Engineer: A histidine on one of the target's strands stands out at this site, among a helix and some loops. The target is a GNAT family acetyltransferase from Staphylococcus: MLETDRLLIVKPSFQYTQELFEIHSNISSTLYTPAGKHNTINDTKLMIEYWLADWNNFGYGYFLFLDKASNELIGSGGIKNIHLDQSKVLNLYYRLHPESTGYGYAYEAMQSIIEWIYSIVSKDLTMLIRTDKHNHKSIKLAEKLGFINDKKYDGYIAKDDIFYFRDR

The starting design is an 87-residue minibinder: MIFKASKSQYVKMLYNMLQLISLRDKLENTDDEDDRKEYKYQIKNIILELDDIIEPVIENDDDDDDDNVDVDVLFILLFIMQFLPLV

Predicted structure:
Amino acid sequence: MLETDRLLIVKPSFQYTQELFEIHSNISSTLYTPAGKHNTINDTKLMIEYWLADWNNFGYGYFLFLDKASNELIGSGGIKNIHLDQSKVLNLYYRLHPESTGYGYAYEAMQSIIEWIYSIVSKDLTMLIRTDKHNHKSIKLAEKLGFINDKKYDGYIAKDDIFYFRDR
Amino acid sequence: MIFKASKSQYVKMLYNMLQLISLRDKLENTDDEDDRKEYKYQIKNIILELDDIIEPVIENDDDDDDDNVDVDVLFILLFIMQFLPLV
């Protein structure tokens, strides 16, 4: 468990299945999320089981972001091992409840998670934020987190892709 | 061929196989070229993740752990092969 000024950052649990279903069932875009929106609560339960299995495998993964005062779910996010050109990178992901956006929660959560990851891994692993060139909020977040755009990956999968990397 | 996998390995295999089915369905039902490229990329990454999970299962067939799950690796590999032409 990690703690910030406003957040508790915890491992996934089935306690928040309904709240996670509400977040994942109302998404119209499927970019960066396999299979897209959840149609039933069982889709959400399977996702939670996968997240927990990934934690067991690596010792890190996705977290839940809880409001410290109310214990309400603010969002979810973290770090996942993925392949990029046969190399392994740590992909950063987050998703906030729509009503929780614009208050700096994503920066607060992700900065704490990044600091924690570097405290527990023995090697410098390259971190990745993949976003869209029109997603100015995500770009600003990546830059604030110390990520740098690598222009050789512009348009790598989709024509508007931009890739931000951070070592250490 | 039946091998022993941990519960975590089994859960990750099952989830990823279900994601492949969903992504194939999405790929069949969209004409948007950026969406199609995205789904193909996700399929490729899931196949790579499945390979990463399967390799230790084959190399480390240990019968001593009662919590292990029996998995048919041949079935899983044949299942994955159905998605290779898509990427």

How does it sit?

Analyst: Every structure and effect on binding here comes from prediction, with no laboratory measurement. Binder helix 1 lies along the target's helix around Y50 and reaches its P34 loop. Helix 2 runs from target I157 to that histidine, H83.

Engineer: Before I put the binder mutations Y41->M/Q42->R on the order sheet, do they hurt binding?

Analyst: Yes, predicted binding suffers badly. M41 still touches target I157, but without a ring. R42 moves from target P34 to A35, and binder N45 loses its hydrogen bond to H83's backbone. Either mutation could be responsible.

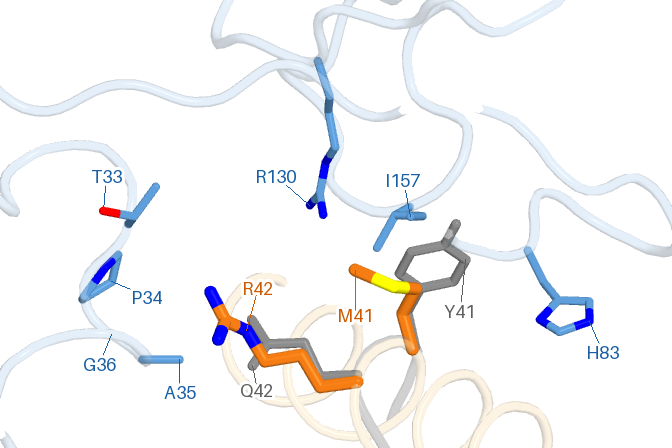
Y41->M/Q42->R near target P34, A35 and I157, with old side chains gray, new ones orange and target residues blue. Each close-up shows one of several predicted models, with close polar atoms joined by dashes; the text follows the consensus of the predictions, so the two can differ.

Engineer: Is the interaction likely to be reinforced by Q19->M/N45->Q?

Analyst: Yes, likely reinforced. M19 covers target A35 as well as P34, plausibly a good nonpolar match. The longer Q45 keeps the backbone hydrogen bond to H83 and also packs against that residue. Both mutations carry forward as the current lead.

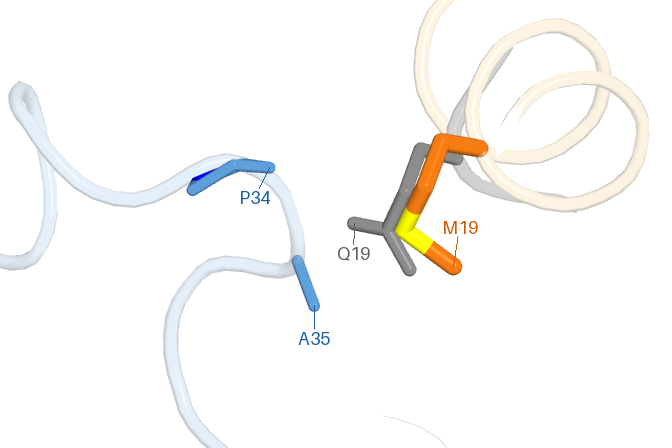
Q19->M beside target P34 and A35.

Engineer: Is M19->Y/D34->E harmful or helpful to the complex?

Analyst: Harmful, in the prediction. Y19 leaves target A35, spreads over Y32, T33 and P34, and hydrogen-bonds to L31's backbone. E34 trades target A158 for K159, including a backbone hydrogen bond. These added contacts don't explain the decline.

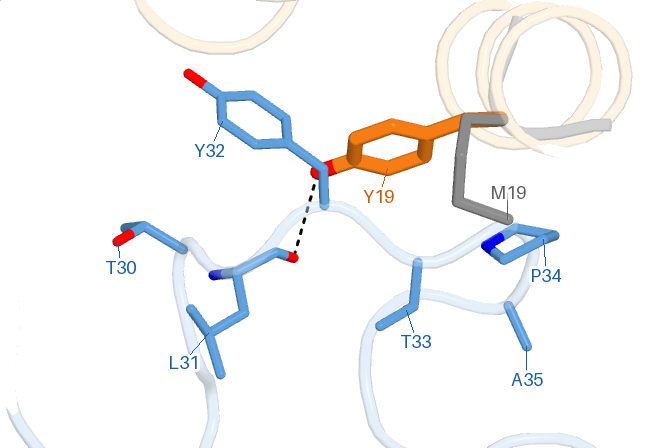
M19->Y against the target loop from T30 to A35.

Engineer: Consider S6->L/K12->Y/K37->I. Does it raise, lower or preserve binding?

Analyst: It lowers predicted binding sharply, and the binder sits differently. Position 6 has no steady contact either way, and I37 stays on target I157. Y12 leaves target Y50 and replaces the D54 salt bridge with a hydrogen bond, so the missing charge is one suspect.

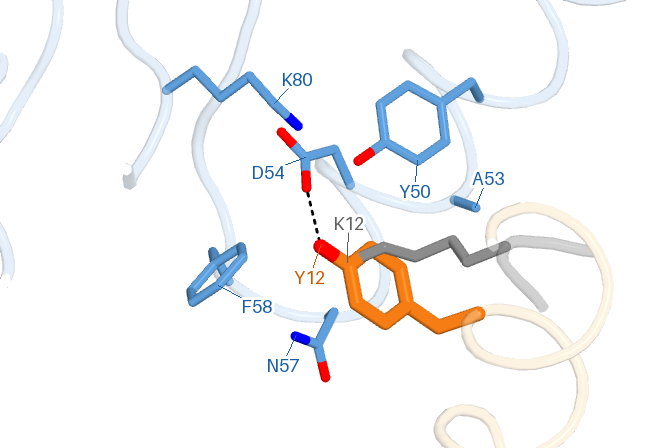
K12->Y near target Y50, A53, D54 and N57.

Engineer: Would ordering K12->R/Q45->M cost me any binding?

Analyst: No, it is predicted to be essentially neutral, so the current lead stands. R12 preserves the salt bridge to target D54. M45 gives up the hydrogen bond but still rests on target H83, suggesting that bond is dispensable here.

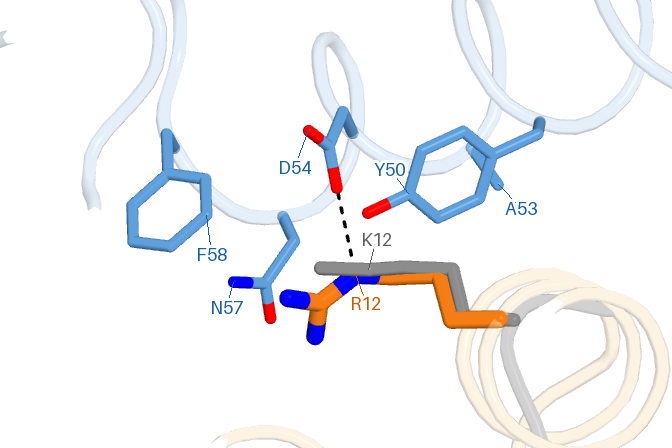
K12->R beside target Y50, D54 and N57.

Engineer: Is K37->V/L48->D likely to strengthen the interaction?

Analyst: No, it likely undermines it. The partners are unchanged: V37 meets target I157, and D48 meets H83. Both side chains are shorter, though, and a carboxylate may be a poor substitute for leucine against the histidine ring.

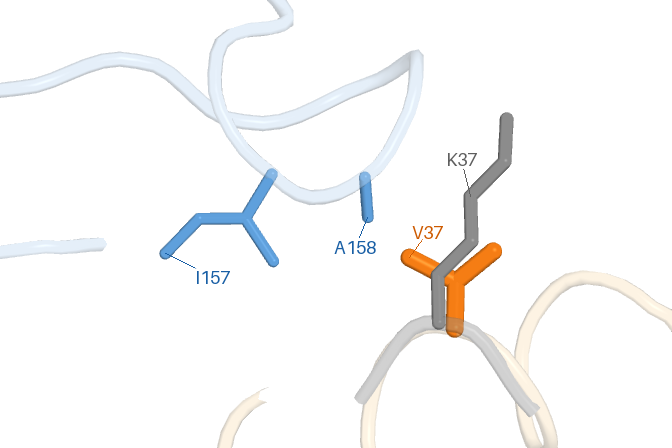
K37->V next to target I157 and A158.

Engineer: Does Q42->K/Q45->R/D52->L harm or help the complex?

Analyst: It does severe predicted harm, leaving no reliable binding arrangement. In the current lead, Q42 touches target P34, Q45 holds H83, and D52 hydrogen-bonds to H83 and pairs with K88. Removing that acid while adding positive charges may suit this lysine-bearing patch poorly.

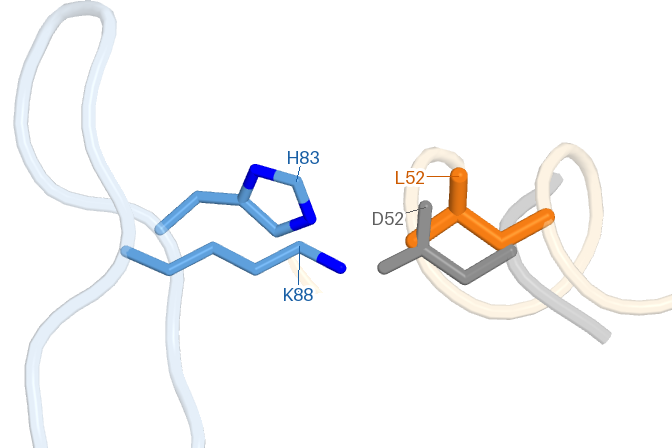
D52->L near target H83 and K88, with the mutant laid onto the earlier design's pose.

Engineer: Take E38->T/Q42->K/L48->D. Does binding rise, fall or hold?

Analyst: Predicted binding falls a long way. T38 still touches target L31 but loses the R130 salt bridge. K42 leaves P34 for hydrogen bonds to the target's T30 and T33 backbone, and D48 remains on H83. Although binder Y41 picks up R130, the lost charge pair may be costly.

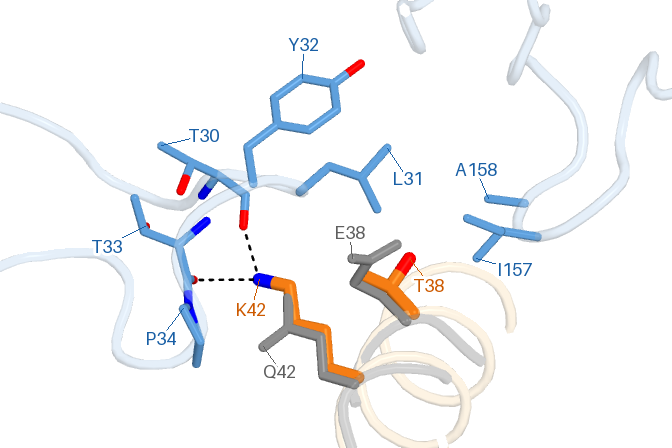
Q42->K/E38->T with target T30 through P34, I157 and A158.

Engineer: Before I order S6->L/K37->F/Q45->H, does it hurt binding?

Analyst: Yes, badly: the prediction finds no dependable placement. Rings replace the flexible K37 on target I157 and Q45 on H83, and might fit poorly. With no contacts to inspect, that is conjecture, and S6->L cannot be cleared.

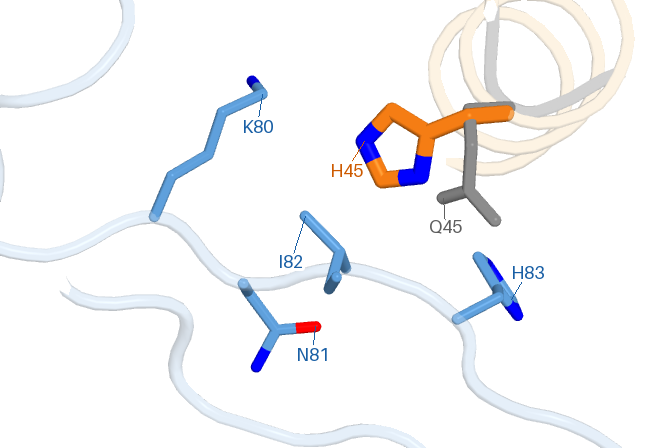
Q45->H near target K80 through H83, with the mutant overlaid on the earlier design's pose.

Engineer: Should I expect S8->G/Y15->K to reinforce the interaction?

Analyst: No, expect it to be greatly undermined, with no convincing complex. Glycine removes S8's side-chain hydrogen bond to target N56 and tends to loosen helices. Lysine puts a charge where Y15 covers target L46, M47 and Y50, a largely hydrophobic patch. Either could matter.

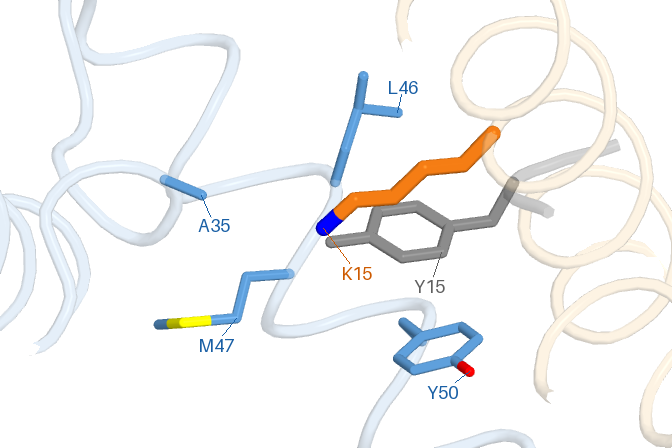
Y15->K facing target L46, M47 and Y50.

Engineer: Is L23->Q/K26->R/Q42->E helpful or harmful?

Analyst: Harmful, by the prediction. Q23 gains a hydrogen bond to target P34's backbone, where leucine only brushes that residue. But R26 merely grazes P34, losing lysine's bond to the A35 backbone, and E42 has no steady partner. The overall grip on this loop seems looser.

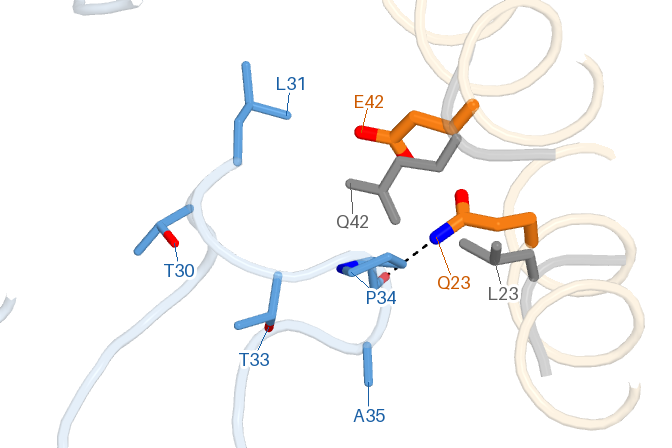
Q42->E/L23->Q around target T33, P34 and A35.

Engineer: Consider E38->V/E49->R. Does it raise, lower or preserve binding?

Analyst: It lowers predicted binding drastically, and no trustworthy pose emerges. In the current lead, E38 pairs with target R130, while E49 pairs with K80 and hydrogen-bonds to Y50. Although E49 lies near the like-charged target D54, removing both salt bridges and putting arginine by K80 probably outweighs any relief.

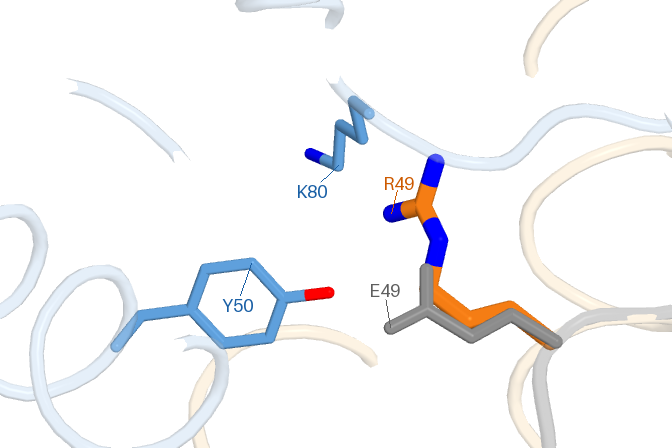
E49->R near target Y50 and K80.

Engineer: If L18->K/K26->R/Y41->W goes on the order sheet, does binding suffer?

Analyst: No, it is predicted to improve. K18 reaches target L46, where leucine has no steady contact, and W41 offers I157 a broader ring. R26 swaps the A35 bond for hydrogen bonds to the target backbone at T30, T33 and P34, whose carbonyls would suit arginine. Binder S22 also bonds to P34's backbone. R26 makes no such network alongside Q23 and E42, so context seems to matter. All three mutations enter the current lead, with credit unassigned.

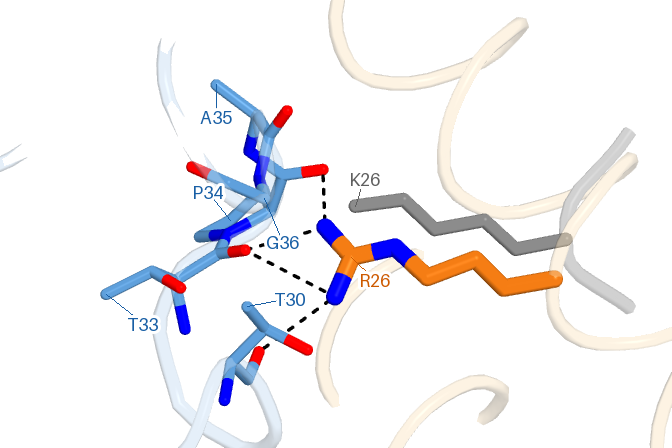
K26->R beside target T30, T33, P34 and A35.

Engineer: Is the interaction likely to be reinforced by Y39->V/D52->Q?

Analyst: No, likely undermined. V39 loses tyrosine's contact with target L31, and the binder's S22 and R26 lose their bonds to P34 and T30, respectively. Q52 hydrogen-bonds to target H83 and K88 but cannot form aspartate's salt bridge. A new bridge from binder D34 to target K159 apparently doesn't compensate.

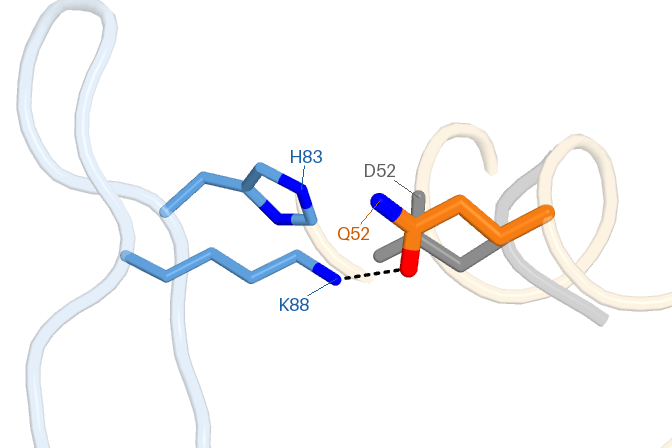
D52->Q beside target H83 and K88.

Engineer: Is E38->M/W41->L/L48->I harmful or helpful to the complex?

Analyst: Very harmful, as modelled. M38 touches target Y32 and I157 and removes a charge near D161, but forfeits the R130 salt bridge. L41 stays on I157 with a smaller surface, and I48 stays on H83. The lost acid and ring are plausible causes.

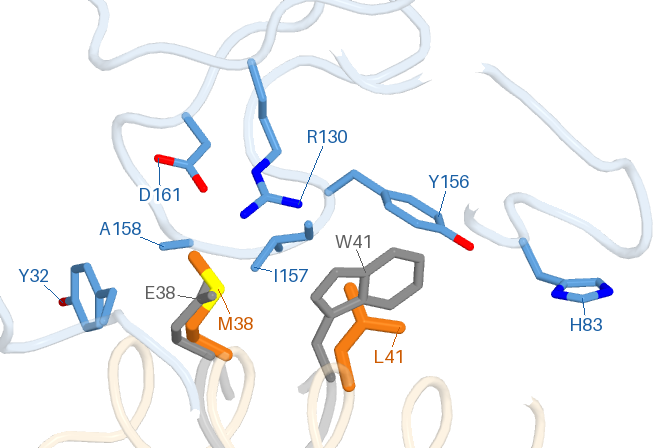
E38->M/W41->L near target Y32, R130, I157 and D161.

Engineer: Which design comes out best overall?

Analyst: The one carrying L18->K/Q19->M/K26->R/Y41->W/N45->Q, with a confidently modelled interface and better predicted binding than the start: MIFKASKSQYVKMLYNMKMLISLRDRLENTDDEDDRKEYKWQIKQIILELDDIIEPVIENDDDDDDDNVDVDVLFILLFIMQFLPLV

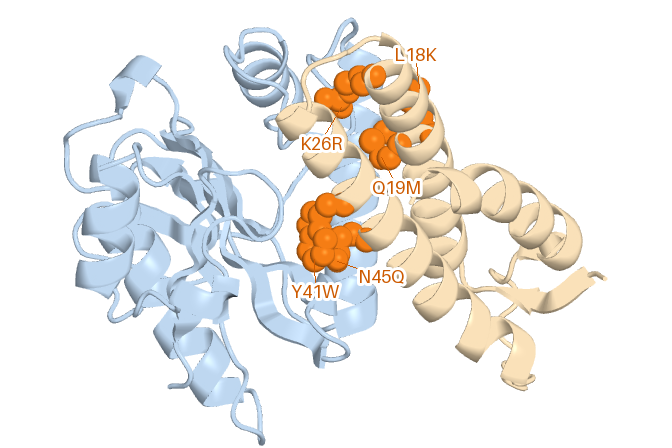
The final complex, with the target pale blue, the binder pale orange and side chains that differ from the start as orange spheres.

Engineer: What does this target want from a binder?

Analyst: Every mutant combines mutations, so individual preferences are inferences. On binder helix 1, the predictions favor serine at 8 for target N56, a positive residue at 12 for D54, and tyrosine at 15 over L46, M47 and Y50, with lysine at 18 alongside. The target's P34 loop appears to suit methionine at 19 and arginine at 26.

On helix 2, they favor acids at 38, 49 and 52, facing target R130, K80 and K88. Lysine at 37 and a large aromatic at 41 cover I157, while tyrosine at 39 meets L31. Target H83 takes leucine at 48 and glutamine, or perhaps methionine, at 45.

They disfavor removing those salt bridges, putting a charge at 15, 42 or 48, or dropping the ring at 41. Extra hydrogen bonds alone are no guarantee of better predicted binding.